# Reshaping a nanobody against UPF0235 protein Thena_0803

The starting design is a 124-residue nanobody modelled against the strands and helices of the bacterial UPF0235 protein Thena_0803.

Target sequence: MDYKIELKVTPNAKKESIEIKDGKIYCKVSAPPEDGKANRRVIELISEFFDCKRKDVEIFSGEKSKNKILLIKSENIFKKIKGWEQ

Starting nanobody: QVQLVESGGGSVQAGGSLRLSCAASGSIDSKFFMAWFRQAPGKGREGVAVILDRGLYADAVKGRFTISQDNAKNTLYLQMNSLKPEDTAMYYCAALRFSLDVGGGSKFHSEAYWGQGTQVTVSS

The predicted pose of the binder on its target:
Amino acid sequence: MDYKIELKVTPNAKKESIEIKDGKIYCKVSAPPEDGKANRRVIELISEFFDCKRKDVEIFSGEKSKNKILLIKSENIFKKIKGWEQ
Amino acid sequence: QVQLVESGGGSVQAGGSLRLSCAASGSIDSKFFMAWFRQAPGKGREGVAVILDRGLYADAVKGRFTISQDNAKNTLYLQMNSLKPEDTAMYYCAALRFSLDVGGGSKFHSEAYWGQGTQVTVSS
């Protein structure tokens, strides 16, 4: 299963988080944007957020942009949302 | 607090269409997102669709169902086309909050408000 998920990335954040606001996913990472550092940390946090493997998360578009589309290969990316398939 | 009221359910023959509505009232802030769930007789509740930027769907309904939202009226919709008998279920609207905070120890936050449901019955 391939899910395309749009998100907004804030690099160099003092605190790391993922939250949803106005139907859009916001990801704050402490890593700087250079040399793919922020991108790698985004993949780590997103894989934790959706409870999937890091190898199953990749940047589909926006590698050098704060506005990214991720491709997530998972059977159910919302399994941690209460009531989704619990 | 938050109240969700579904409508638009009913009986229809296989291949037919229905449009469900969910009116939201109360204190829903922008950190909540809306979704449709369903529960068939003798089964657990399952996710159908969530309204995020592109709409995310369960595999069983992809290409047949469309989730949408009218922000001005706080109303969530589910357009259900090409209905099958296996779509027979009580359909629930939900308002969900889901986040991850990493500082000071990783914590997932999940919160849900549920409607009372609207019945959809699809006969062959």

Numbering runs sequentially along each chain, without an antibody scheme. Every structure and effect on binding described here comes from computation, and none from experiment.

The nanobody's CDR3 forms backbone hydrogen bonds with target E16 and I18 and rests against helix residues L45, E48, F49, K80 and I81. CDR1 meets target I20, K21 and D22, while CDR2 reaches target E6, G23 and F78, among others. The framework touches target G83 and W84. All replacements are in the nanobody.

## L96->F

What does a phenylalanine at CDR3 position 96 do? The mutant is predicted to bind more weakly than the starting design, which is retained. Leucine rests against target I81, whereas phenylalanine finds no steady partner, suggesting that the ring fits poorly beside this helix.

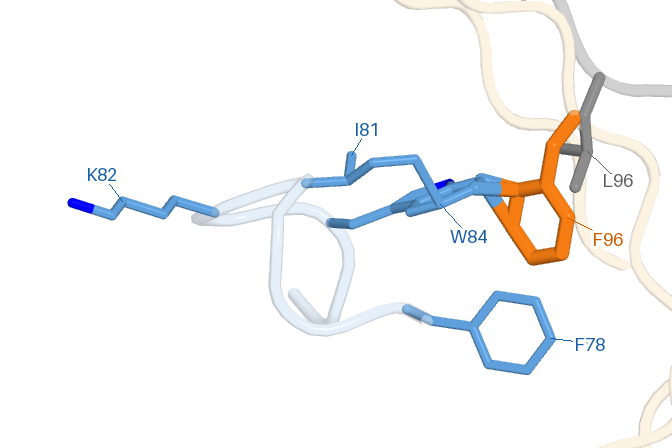
L96->F, with the old side chain gray, the new one orange, and target F78, I81, K82 and W84 blue. In every panel, a dashed line is a polar contact in that particular model; some don't hold up in repeat predictions, and the text doesn't count them.

## S99->V

How does S99->V in CDR3 fare? It is predicted to diminish binding greatly and is dropped. Serine lies against target strand residue E19, but the mutant cannot be placed reliably, so its contacts are unknown. A branched side chain may disturb the neighboring backbone pairing.

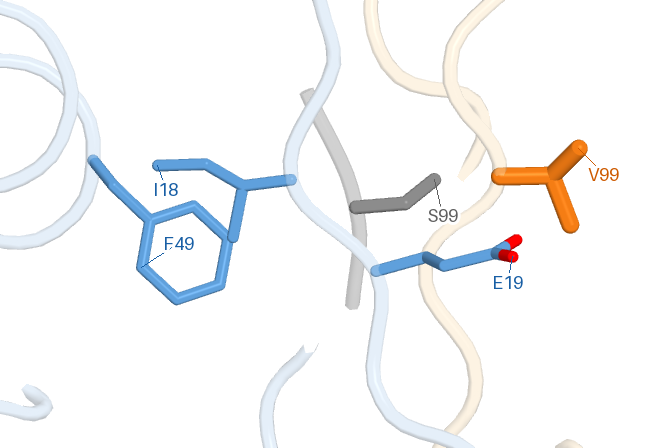
S99->V, laid onto the earlier design's pose, with target I18, E19 and F49.

## K107->R

Does exchanging one positive CDR3 residue for another matter? K107->R is predicted to boost binding, giving the best design so far. Lysine has no lasting contact, while arginine lies against target helix residue E48 and forms a salt bridge with it. Nanobody S106 gives up its hydrogen bond to that glutamate, and L100 gains contact with target L45. Arginine's longer reach and broad charged tip probably suit the carboxylate better.

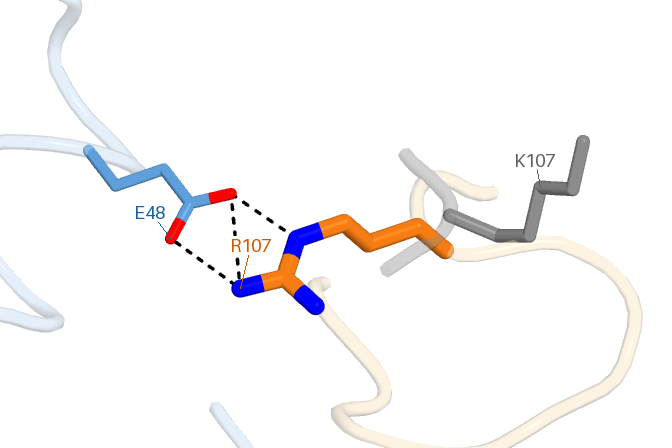
K107->R beside target E48.

## L96->F alongside R107

What does L96->F do with R107 in place? This mutant is predicted to bind more weakly than the best design so far, so leucine stays. Here the ring keeps leucine's contact with target I81, but nanobody V102 loses target L45. Accommodating the extra bulk may displace another part of CDR3.

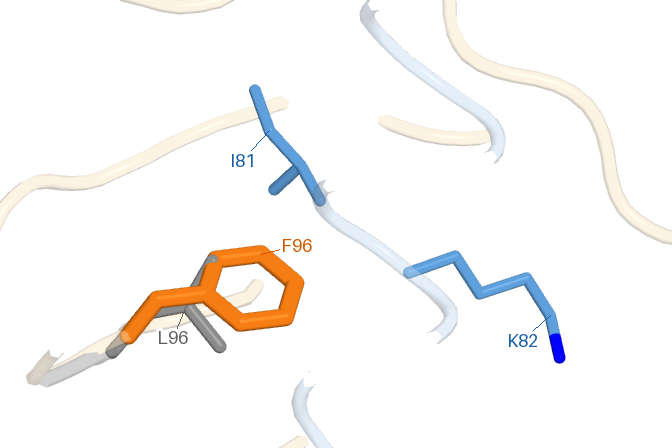
L96->F beside target I81 and K82.

## I51->V

What follows from trimming a methyl group in CDR2? I51->V is predicted to diminish binding sharply and is discarded. Both residues only graze target G23, so local contacts do not explain the result. Farther away, nanobody R107 loses its salt bridge and L100 loses target L45, although F98 gains target I81 and S106 regains its hydrogen bond.

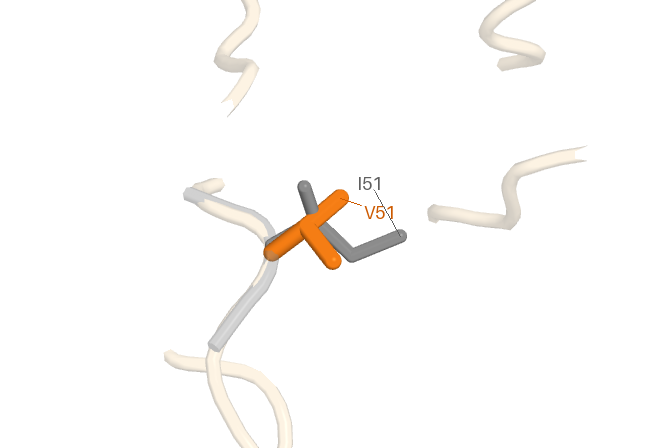
I51->V, with no target residue near enough to be drawn.

## F98->P

How does CDR3 respond to F98->P? The mutant is predicted to bind far more weakly and is set aside. Phenylalanine contacts target F49, K80 and W84, whereas proline contacts target I20 and F49. Nanobody L96 and S99 also lose their respective partners, I81 and E19, which suggests that proline's constrained backbone distorts the loop.

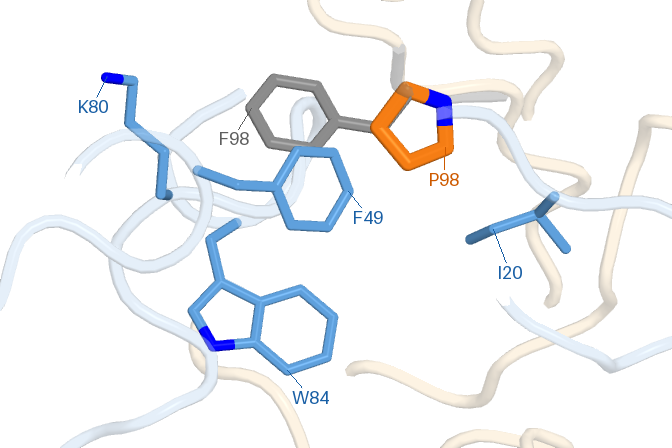
F98->P among target I20, F49, K80 and W84.

## K31->R

What does K31->R do in CDR1? Predicted binding is about the same, and lysine stays. Lysine brushes target E19, I20 and K21, and arginine brushes only I20, so neither forms a salt bridge. Nanobody S30 gains contact with target K21 while L96 loses target I81, changes that may offset each other.

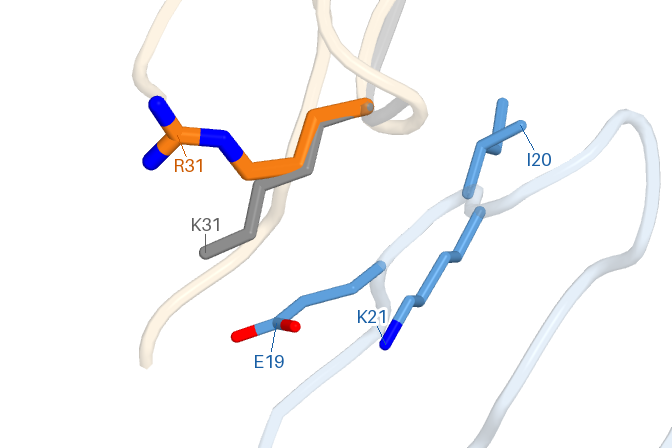
K31->R near target E19, I20 and K21.

## R54->P

What happens with R54->P in CDR2? The replacement is predicted to diminish binding greatly and is not kept. Arginine lightly touches target strand residues E6 and I69, while proline holds no steady contact. Nanobody L52 trades target G23 for I25, and contacts with target M1 and E19 disappear. Both a reshaped loop and the loss of positive charge near target E6 may contribute.

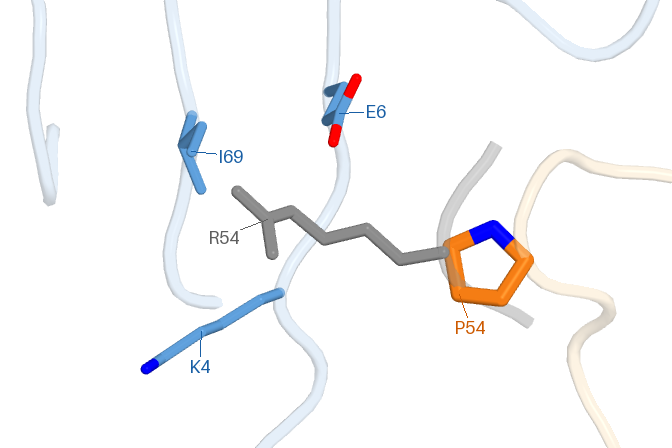
R54->P near target K4, E6 and I69.

## L96->V

How does a smaller side chain fare at position 96? The L96->V mutant is predicted to bind much more weakly, so leucine remains. Valine still meets target I81, but nanobody V102 loses target L45 and R107 loses its salt bridge. Nanobody L56 gains target Y3, while D59 approaches the similarly charged target E75. Together with the phenylalanine results, this suggests that leucine's particular shape helps position CDR3.

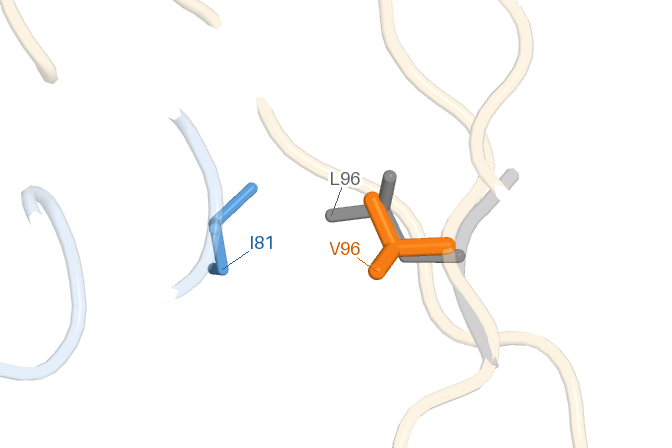
L96->V beside target I81.

## F33->K

What comes of F33->K in CDR1? It is predicted to diminish binding severely and is rejected. Phenylalanine sits against target I20, and the lysine mutant yields no trustworthy arrangement of the complex. A likely reason is the cost of burying a charge against a nonpolar surface.

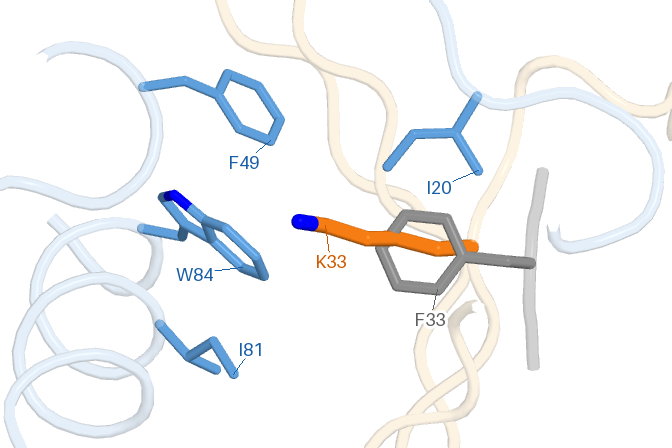
F33->K with target I20, F49, I81 and W84.

## A58->K

Does A58->K in CDR2 make a difference? Predicted binding is essentially unchanged, and alanine stays. Alanine skims target F78, while lysine has no settled partner and may point into solvent. Elsewhere, nanobody D53 gains a hydrogen bond to the backbone of target E6, F98 gains target I81, and K62 loses target M1.

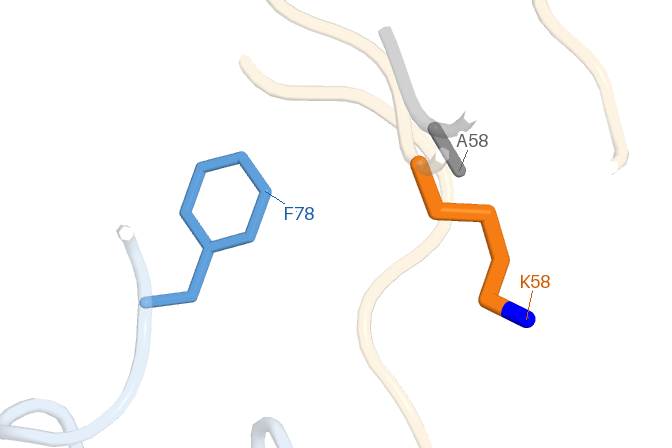
A58->K near target F78.

## S99->P

What does proline do at CDR3 position 99? The mutant is predicted to bind far more weakly and is dropped. Serine contacts target E19, but with proline, as with valine, no dependable placement emerges. This position may need a small, adaptable residue so that neighboring L100 can pair with the target strand.

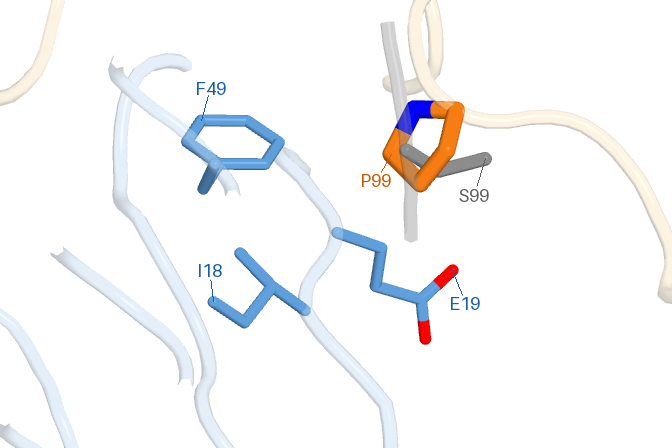
S99->P, overlaid on the earlier design's pose, with target I18, E19 and F49.

## R54->D

What if the charge at CDR2 position 54 is reversed? R54->D is predicted to diminish binding, so arginine stays. Its light contacts with target E6 and I69 vanish, and aspartate makes no steady ones. Despite some gains elsewhere, CDR3 loses its contacts with target L45 and its salt bridge to E48. As with proline, removing a positive charge near target E6 may be part of the cost.

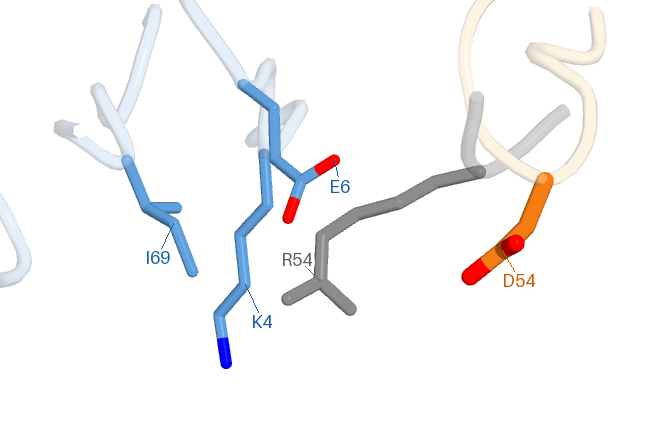
R54->D near target K4, E6 and I69.

## F98->A

How does CDR3 respond to F98->A? The mutant is predicted to bind more tightly and becomes the best design so far, carrying R107 with it. Alanine keeps the contacts with target F49 and W84 and gives up K80, while framework F37 gains target K82. A small side chain may let the target's helix settle against the nanobody, without the backbone restriction that proline imposes.

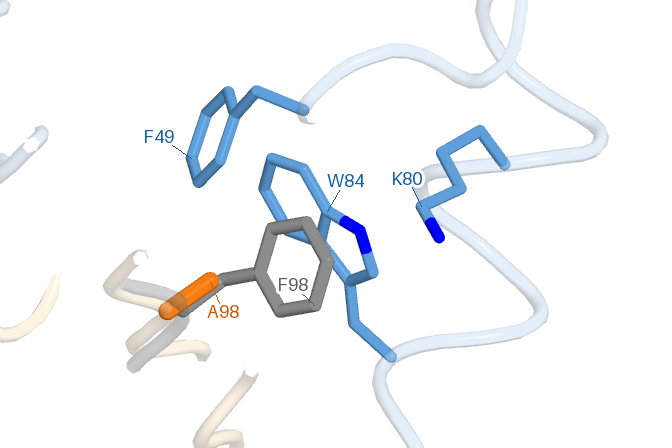
F98->A among target F49, K80 and W84.

## D53->G

What follows from removing the side chain at CDR2 position 53? D53->G is predicted to boost binding and joins R107 and A98 in the best design so far. Aspartate presses against target E6, putting negative charges together. Glycine removes that pairing and preserves the backbone hydrogen bond with target G23. The relief probably outweighs nanobody L56 losing target I5 and R54 nearing the positive target K4.

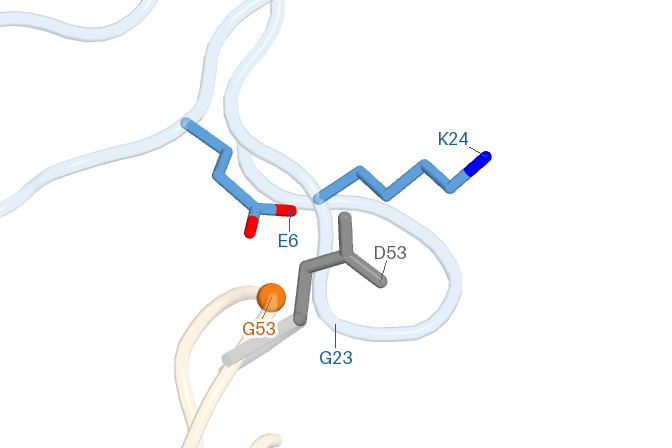
D53->G beside target E6, G23 and K24.

## F108->M

What does F108->M do in CDR3? Predicted binding stays about level, and phenylalanine is retained. Methionine keeps the ring's contacts with target F49 and W84 but loses K80, while framework W114 gains a hydrogen bond to target E85. A flexible nonpolar chain seems to cover this patch about as well as a ring.

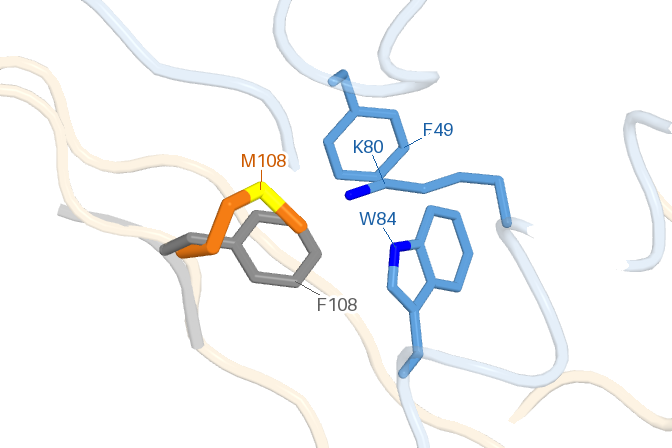
F108->M among target F49, K80 and W84.

## S30->Y

How does S30->Y in CDR1 fare? The mutant is predicted to bind about as tightly as the best design so far, so serine stays. Both residues form a backbone hydrogen bond with target loop residue D22, and tyrosine also leans on target K21. That added contact may be too exposed to contribute much.

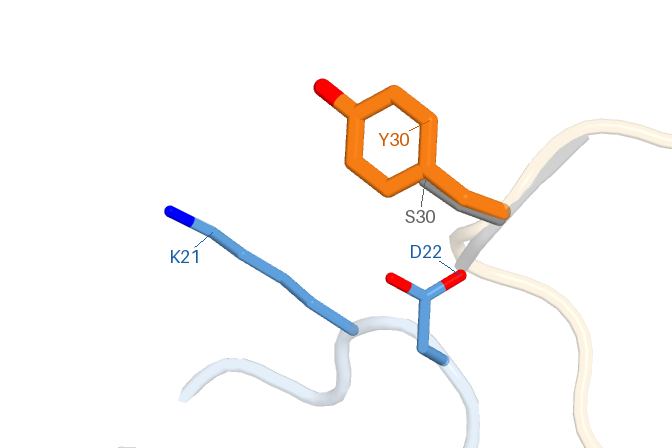
S30->Y beside target K21 and D22.

## L56->T

What happens with L56->T in CDR2? It is predicted to diminish binding and is not adopted. Leucine lightly touches target Y3, K4, I5 and F78, whereas threonine settles against Y3 and the nanobody shifts. Nanobody F33 trades target W84 for F78, and F37 trades target I81 and K82 for W84. Leucine's modest contacts may help set the overall orientation.

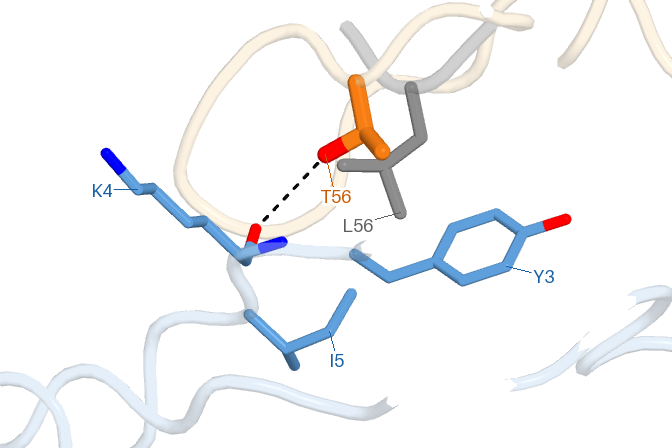
L56->T near target Y3, K4 and I5.

## L100->F

What does a ring do at CDR3 position 100? The L100->F mutant is predicted to bind more weakly, and leucine is kept. Phenylalanine preserves the backbone hydrogen bond with target I18 and the contacts with I18 and E48, but exchanges target L45 for F49. Nanobody R107 loses its salt bridge, suggesting that the ring crowds this space between strand and helix.

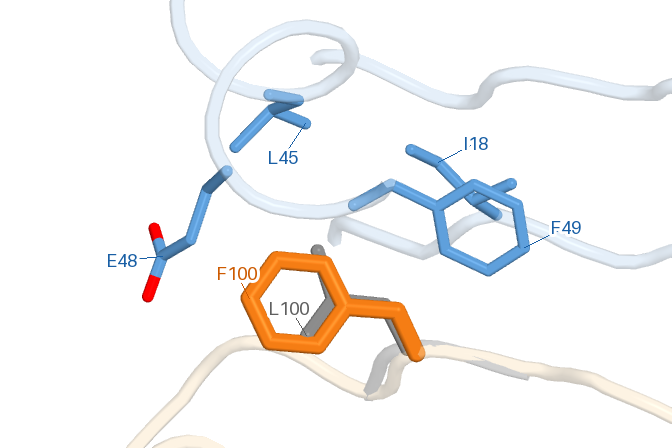
L100->F among target I18, L45, E48 and F49.

## The resulting design

The best design overall combines K107->R, F98->A and D53->G. It is predicted to bind far more tightly than the starting design, and its interface is modelled with confidence.

Final sequence: QVQLVESGGGSVQAGGSLRLSCAASGSIDSKFFMAWFRQAPGKGREGVAVILGRGLYADAVKGRFTISQDNAKNTLYLQMNSLKPEDTAMYYCAALRASLDVGGGSRFHSEAYWGQGTQVTVSS

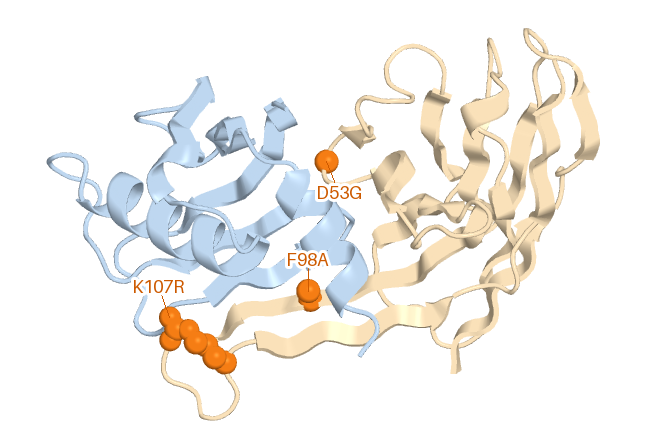
The final complex, with the target pale blue, the nanobody pale orange, and side chains that differ from the start as orange spheres.

## What this target wants from a binder

The predictions favor backbone pairing supported by nonpolar side chains of suitable size. Nanobody S30, G53, L100 and V102 hydrogen-bond to the backbone of target D22, G23, I18 and E16, respectively. Nanobody F33, F37, V50, L52, A98 and F108 cover the hydrophobic surface formed by target I20, F49, F78, I81 and W84. Alanine is preferred at nanobody position 98, serine at 99, isoleucine at 51, and leucine at 56, 96 and 100. Position 108 accepts methionine, and 30, 31 and 58 tolerate the replacements tried.

Around the target's acidic residues, the predictions favor arginine at 107 for a salt bridge with target E48, and arginine at 54 beside glycine at 53 for target E6. They disfavor aspartate at 53 or 54, lysine at 33, valine at 99, and proline at 54, 98 or 99. Even lightly contacting residues deserve care, since shrinking nanobody I51 or L56 diminishes predicted binding and alters contacts well away from the replacement.